# Nanobody mutations against a Methylophaga PilZ domain protein

The target was a PilZ domain-containing protein from Methylophaga, possibly one domain of the full protein.

Target sequence: MTGQDYEEKRDFFRMRVNGPVNIKRQDQAEFFHAEGLDLSASGLSLISDETVIEGEILQISIKSHNPELADFVAEAEVVRVQPLDEHPGKFNISVKFTTIY

Starting nanobody (VHH) sequence: DVQLVESGGGLVQAGGSLRLSCAASGFTFSRSDMYWGRQAPGKGREWVSGIGFILDLTAYASSVKGRFTISRDNAKNTLYLQMNNLKPEDTALYYCAREAPGNYAGDTIGIDHWGQGTQVTVSS

Backbone model:
């Protein structure tokens, strides 16, 4: 399959969180919620009603569905912020993990 | 030296089952995202299934969902693919793959190592 074929199909193979993600900015005491999309060992993509700044470091947590596993907690750097044309007021945010606890 | 060695392929009748294994060495398997892909003759490589390091998330191509199950045994550094209810269109060379470390989240999976593959042939 060529790169052009990938774009036309718009299907990407990925592991998905499809659930709530708790986010805390370093300069604020309060968490906010976002919807987790794609998750890998190195990063996470999100949909959020709140925006962040590229280069900003966030604290991220995701509850585990397996009671024998700890929740996922990490620090991550914002690498991309894109407004969603189809959903005004929402942002697609991509982060890369800098520390995983 | 990263190595990925697949086994468990073979000839099977439609409706049958096979379990593929991928023995991994040369890296921290338990902290890696791992994938199965396949390539049928004359076609491009396509994704089959993936399993993540974080939260044990899994993903499946729609064509295999409900029939195939990916799993891993971190103690044995081995990735598995249980294939049930096999169909002739599942005939392909099956590869395991490791996602390159240091990638960040996005739409594209970056693979830095593929195994040599194991042949699965499903007769009608």
């Amino acid at each position: 399959m060529t790169g052009q074929d990938y774009e036309e199909k718009r299907d990407f193979f990925r592991m998905r969180v499809n659930g709530p993600v708790n986010i805390k900015r370093q300069d604020q005491a309060e968490f906010f919620h976002a919807e987790g999309l794609d998750l890998s060992a190195s990063g996470l993509s999100l949909i959020s009603d709140e925006t962040v700044i590229e280069g900003e470091i966030l604290q991220i947590s995701i509850k585990s569905h397996n009671p024998e596993l700890a929740d996922f907690v990490a620090e991550a750097e914002v690498v991309r912020v894109q407004p969603l044309d189809e959903h005004p007021g929402k942002f697609n945010i991509s982060v890369k993990f800098t520390t995983i606890y | 030296d990263v190595q990925l060695v697949e086994s468990g392929g073979g000839l099977v009748q439609a409706g049958g089952s096979l379990r593929l294994s991928c023995a991994a060495s040369g890296f921290t398997f338990s902290r890696s995202d791992m994938y199965w892909g396949r390539q049928a003759p004359g076609k491009g490589r396509e994704w089959v299934s993936g399993i993540g390091f974080i939260l044990d998330l899994t993903a499946y191509a729609s064509s295999v969902k409900g029939r195939f199950t990916i799993s891993r045994d971190n103690a044995k550094n081995t990735l598995y693919l249980q294939m049930n209810n096999l169909k002739p269109e599942d005939t392909a060379l099956y590869y395991c793959a490791r996602e390159a470390p240091g990638n960040y989240a996005g739409d594209t999976i970056g693979i830095d190592h593929w195994g040599q593959g194991t042949q699965v042939t499903v007769s009608s």

Residues are numbered sequentially along each chain, not by an antibody scheme. The target site combined hydrophobic strand residues (L39, I62, F72, F97) with helical F13 and loop residues such as M15, V17, A41 and S42. All structures and binding outcomes came from computation rather than experiment.

## 1. D56E

D56E gave a better predicted binder and became the incumbent. This CDR2 side chain lay against target L69 before and after, keeping its charge while growing by one methylene. Binder A105 gained a contact with target D38, but the local contacts did not explain the improvement.

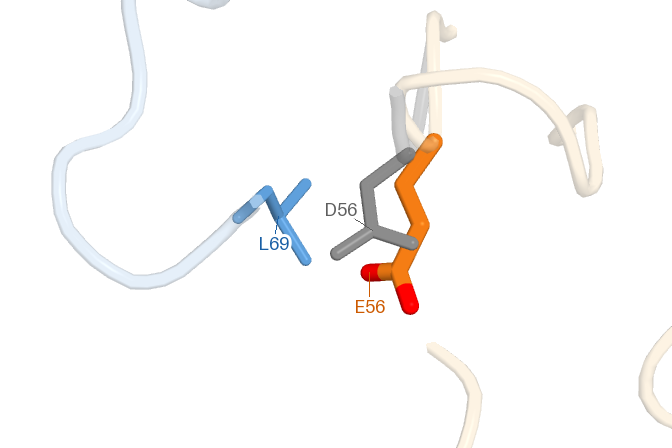
D56E beside target L69, with the old side chain gray, the new one orange and the target blue. Only one of the repeated predictions is pictured each time, with dashes for its possible hydrogen bonds; the discussion ignores those that don't recur across predictions.

## 2. D33N+I54V+L57I+Y104F

With D33N+I54V+L57I+Y104F, the nanobody was more likely to bind, by the model, and all four mutations were carried forward. In CDR1, N33 kept target M15 but lost the hydrogen bond to the A41 backbone. In CDR2, V54 retained target L39, F72 and F97 but not A41, while I57 retained target M15, V17 and L39. In CDR3, F104 only grazed target S40 and S42, whereas tyrosine had rested on S42 and K96.

The pose shifted, bringing binder R31 against target I100 and binder F53 against target F97, and binder E99 now hydrogen-bonded to the target A41 backbone. No single mutation could be credited.

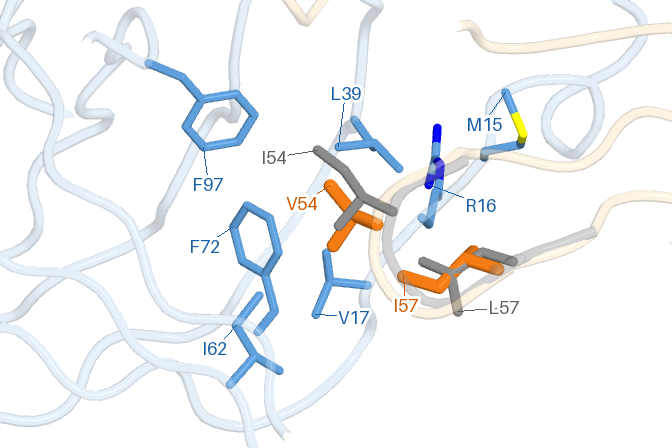
I54V and L57I with target M15, V17, L39, F72 and F97.

## 3. F104D

F104D left predicted binding about the same, and the incumbent stayed. Aspartate hydrogen-bonded to target S42, which the ring had only brushed, and the CDR3 backbone gained bonds to target R14 and R80. The cost of desolvating these polar groups may have offset the new bonds.

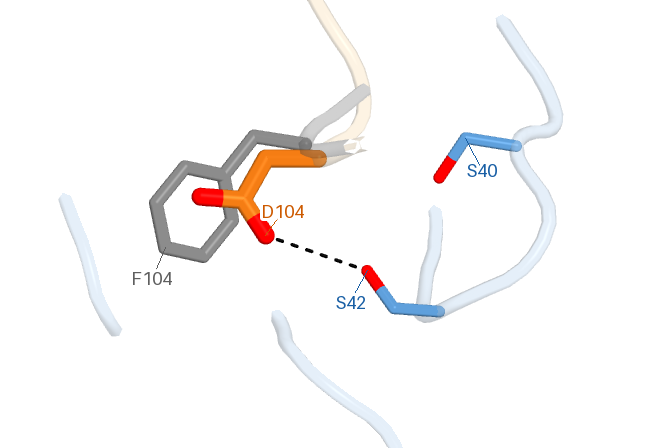
F104D with target S40 and S42.

## 4. T108I

The T108I variant was about as likely to bind as the incumbent, by the model, and was not kept. This CDR3 position exchanged target Y6 for D11. Both lay outside the main site, which may explain the indifference.

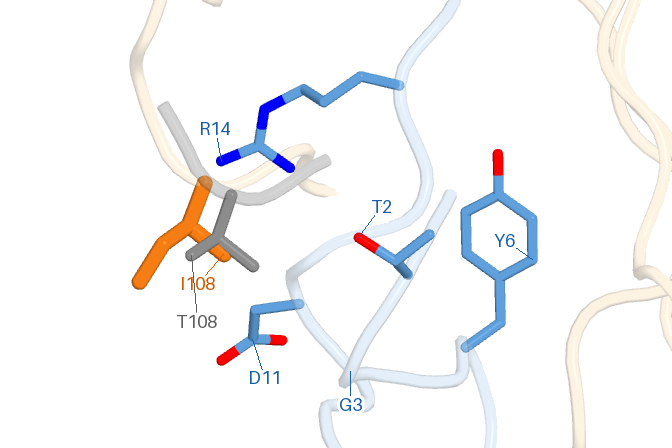
T108I with target Y6, D11 and R14.

## 5. G52A

G52A produced a better predicted binder, which replaced the incumbent. Glycine in CDR2 had scarcely reached target M15 and L39, whereas alanine packed against M15. The methyl group probably filled a small hydrophobic gap and may have stiffened the loop. Binder N33 and A105 gained contacts with target A41 and L39, respectively, and binder F53 lost target F97. Hydrogen bonding to target S42 passed from binder N103 to G102.

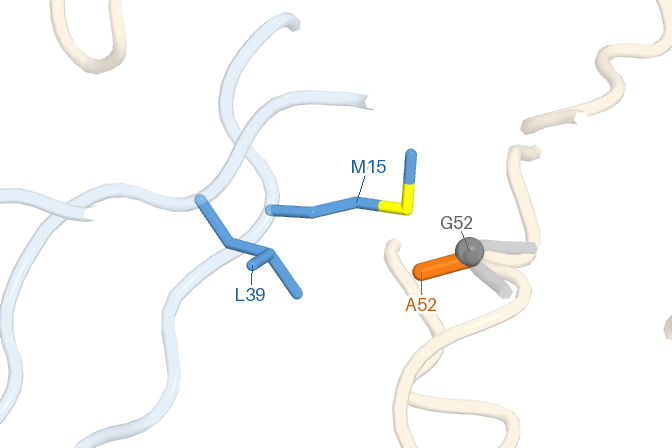
G52A with target M15 and L39.

## 6. I51F

I51F made binding less likely, by the model. Neither side chain at this CDR2 position did more than skim target M15. However, binder N33 lost target M15 and binder I57 lost target L39, suggesting that the larger ring disturbed its neighbours. A new salt bridge from binder D107 to target R80 did not compensate.

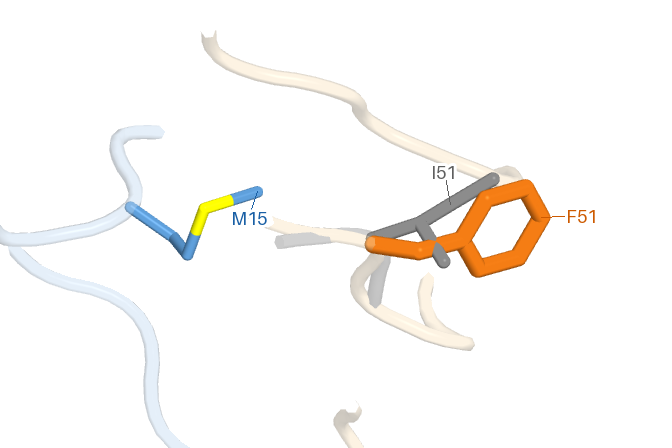
I51F with target M15.

## 7. N33R

N33R yielded a far poorer predicted binder. Asparagine had rested on target M15 and A41. Arginine contacted target M15 and S40, hydrogen-bonded to the F13 and L39 backbones and formed a salt bridge with D38. Meanwhile, binder V54, L55 and E99 lost target F97, D71 and S40, respectively. Accommodating a long, charged side chain probably cost more than its bonds returned.

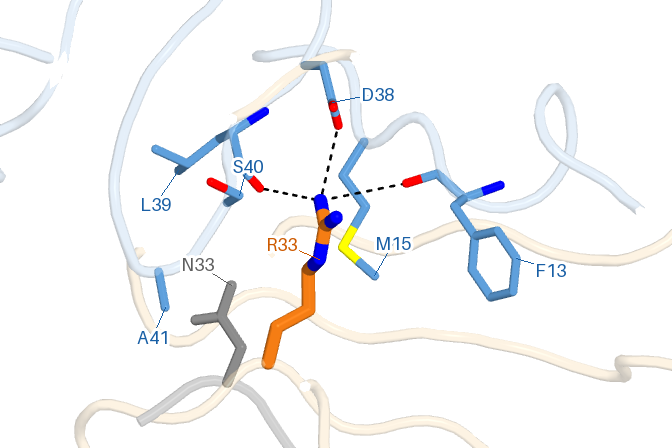
N33R with target F13, M15, D38, L39 and S40.

## 8. V54I+L55I+E56D+I57G

The V54I+L55I+E56D+I57G variant was far less likely to bind, by the model, and could not be placed reliably. These CDR2 residues had covered a hydrophobic target surface including V17, L39, I62, L69, F72 and F97. Two mutations restored starting residues, making L55I and I57G the likelier causes, although this trial did not separate them.

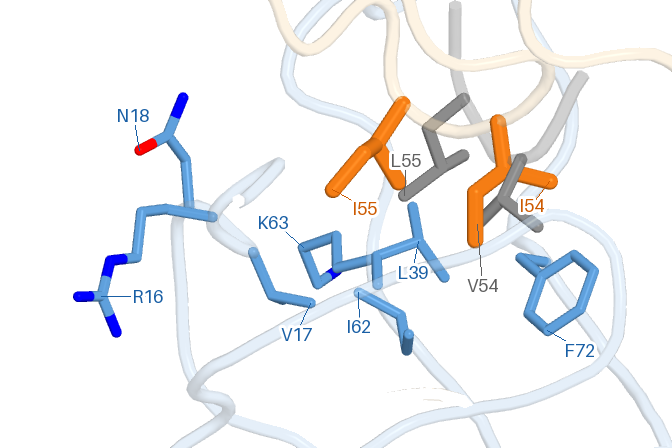
L55I and V54I with target V17, L39, I62 and F72.

## 9. N33G+G50N+A59L+E99N

N33G+G50N+A59L+E99N gave a much poorer predicted binder with no dependable pose. Binder N33, G50 and A59 had all bordered target M15, and binder E99 had bonded to the target A41 backbone. Reshaping the space around the methionine or losing that bond could each have contributed.

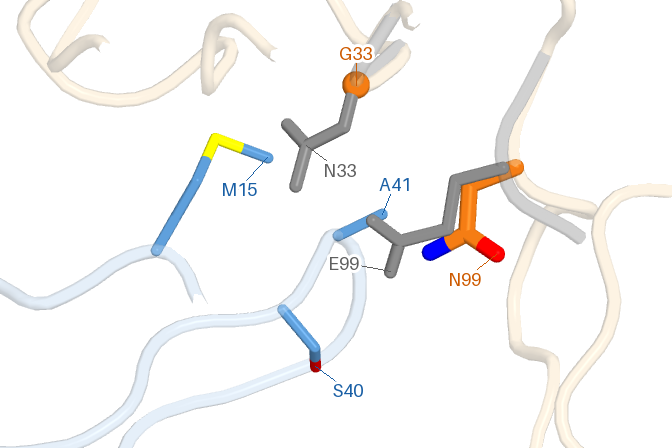
E99N and N33G, overlaid on the earlier design's pose, with target M15, S40 and A41.

## 10. G106Y

Predicted binding was essentially unchanged by G106Y, so glycine stayed. Its backbone hydrogen bond to target R14 gave way to tyrosine packing against target R80 and S94. Neighbouring CDR3 contacts were both gained and lost, consistent with an even trade in an adaptable loop.

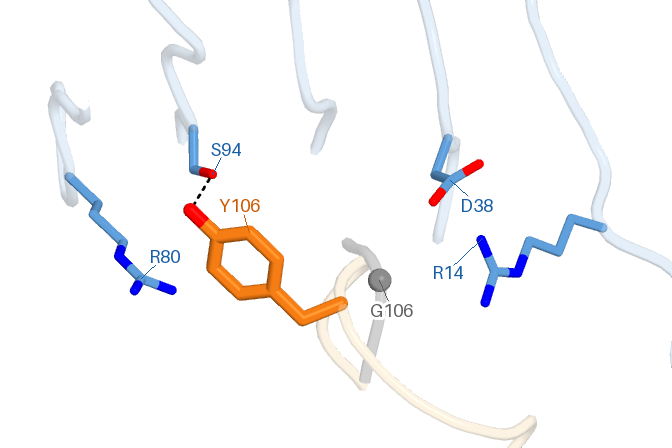
G106Y with target R14, R80 and S94.

## 11. L55D

By the model, L55D left the nanobody far less likely to bind. Leucine had nestled against target I62, S64, D71 and F72, and the variant had no reliable pose. Aspartate presumably removed hydrophobic packing while bringing a negative charge near target D71.

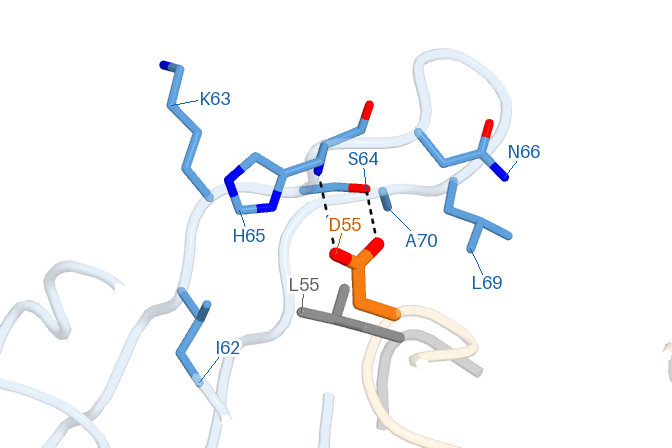
L55D with target I62, K63, S64 and L69.

## 12. N33W+A52L+P101H+I109L

A far poorer predicted binder resulted from N33W+A52L+P101H+I109L, and its placement was uncertain. Binder N33 and A52 had both touched target M15, whereas binder P101 and I109 had made little or no steady contact. Crowding near the methionine was a plausible cause, but no mutation was isolated.

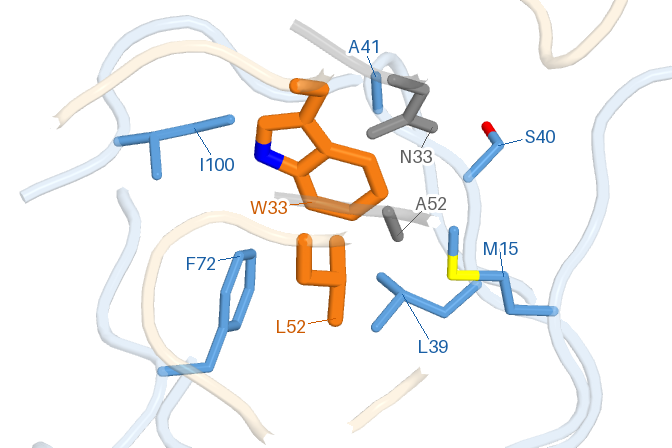
N33W and A52L with target M15, L39, S40 and A41.

## 13. Y35T

Y35T made binding much less likely, by the model. The CDR1 tyrosine had leaned on target M15, but threonine held no stable contact. The pose moved, and binder N33, I57 and E99 lost packing with target M15, L39 and A41, respectively. The ring probably supplied the reach and flat surface needed to hold the methionine.

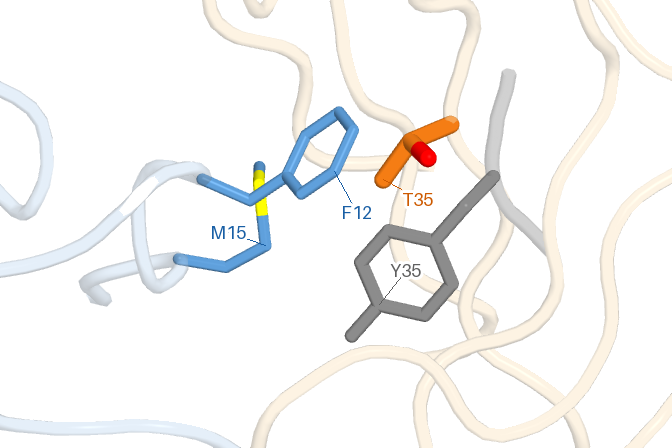
Y35T with target F12 and M15.

## 14. I57G

I57G alone was a poorer predicted binder. Isoleucine had covered target V17 and L39, while glycine, in a shifted pose, made only glancing contact with target Q4, Y6 and M15. New CDR2 contacts with target Y6 apparently could not replace that hydrophobic packing. The decline was smaller than in trial 8, suggesting that the other mutations there also mattered.

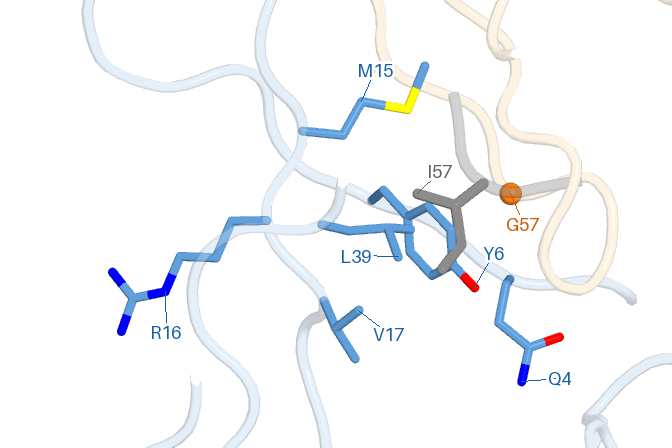
I57G with target Y6, M15, V17 and L39.

## 15. A52N

With A52N, the design was far less likely to bind, by the model. Asparagine touched target L39 as well as M15, but binder N33 lost target A41, and the CDR3 hydrogen bonds rearranged. A larger, polar amide probably fitted poorly in the nonpolar space that had suited a methyl group.

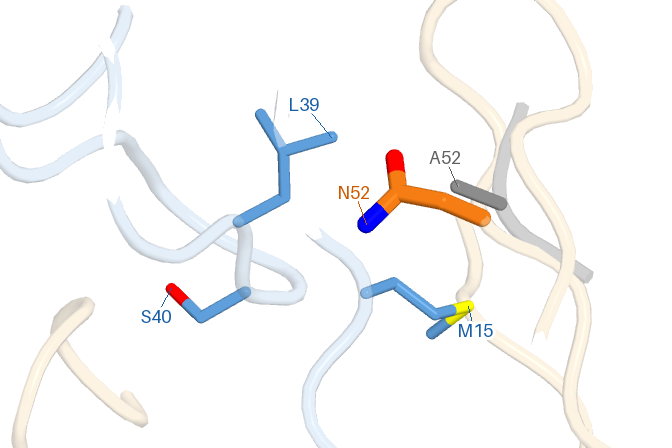
A52N with target M15, L39 and S40.

## 16. F53L+L55F+G106K+D107P

F53L+L55F+G106K+D107P was a much poorer predicted binder and lacked a trustworthy pose. Binder F53 had contacted target A41 and I100, binder L55 had met target I62 and F72, and both CDR3 residues had lain near target R14. Altered CDR2 shape, lysine beside an arginine or proline's backbone constraint could each have been responsible.

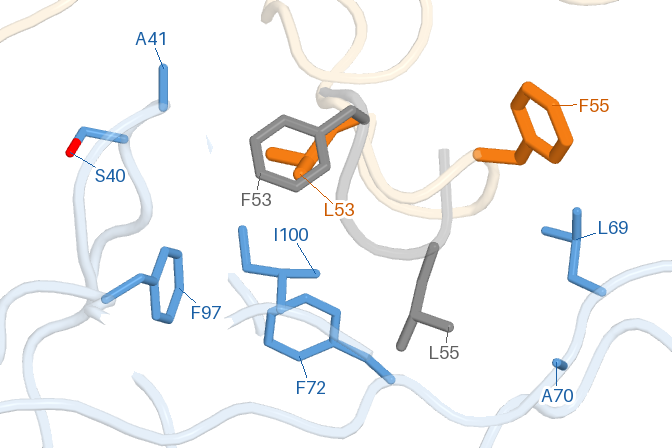
L55F and F53L, overlaid on the earlier design's pose, with target A41, L69, F72, F97 and I100.

## Final design

The best design came from trial 5 and carried D33N+G52A+I54V+D56E+L57I+Y104F. It was a far better predicted binder than the start, with a confidently modelled interface.

Final sequence: DVQLVESGGGLVQAGGSLRLSCAASGFTFSRSNMYWGRQAPGKGREWVSGIAFVLEITAYASSVKGRFTISRDNAKNTLYLQMNNLKPEDTALYYCAREAPGNFAGDTIGIDHWGQGTQVTVSS

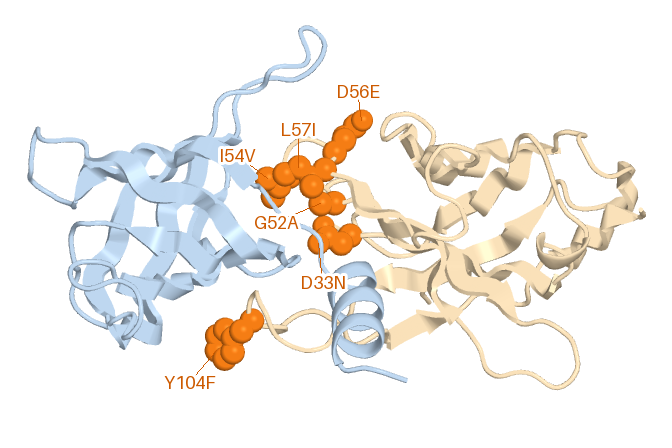
The final complex, with the target pale blue, the binder pale orange and side chains that differ from the start as orange spheres.

## What the predictions favored

The predictions favored hydrophobic CDR2 side chains over the target's strands and adjoining loops: binder V54 on target L39, F72 and F97, binder L55 on target I62 and F72, and binder I57 on target V17 and L39. Around target M15, they favored a close fit from the binder's aromatic Y35, small A52 and modestly sized N33. Glutamate was preferred to aspartate at binder position 56. Binder W47 on target F13, and the bond from binder E99 to the target A41 backbone, also featured but were not tested alone.

Binder positions 104, 106 and 108 tolerated the single substitutions tried, without predicted gain. The model disfavored a negative charge at binder position 55, truncation at 35 or 57, an amide at 52, a bulky ring at 51 and arginine at 33. Overall, it favored preserving the hydrophobic fit over adding hydrogen bonds or salt bridges.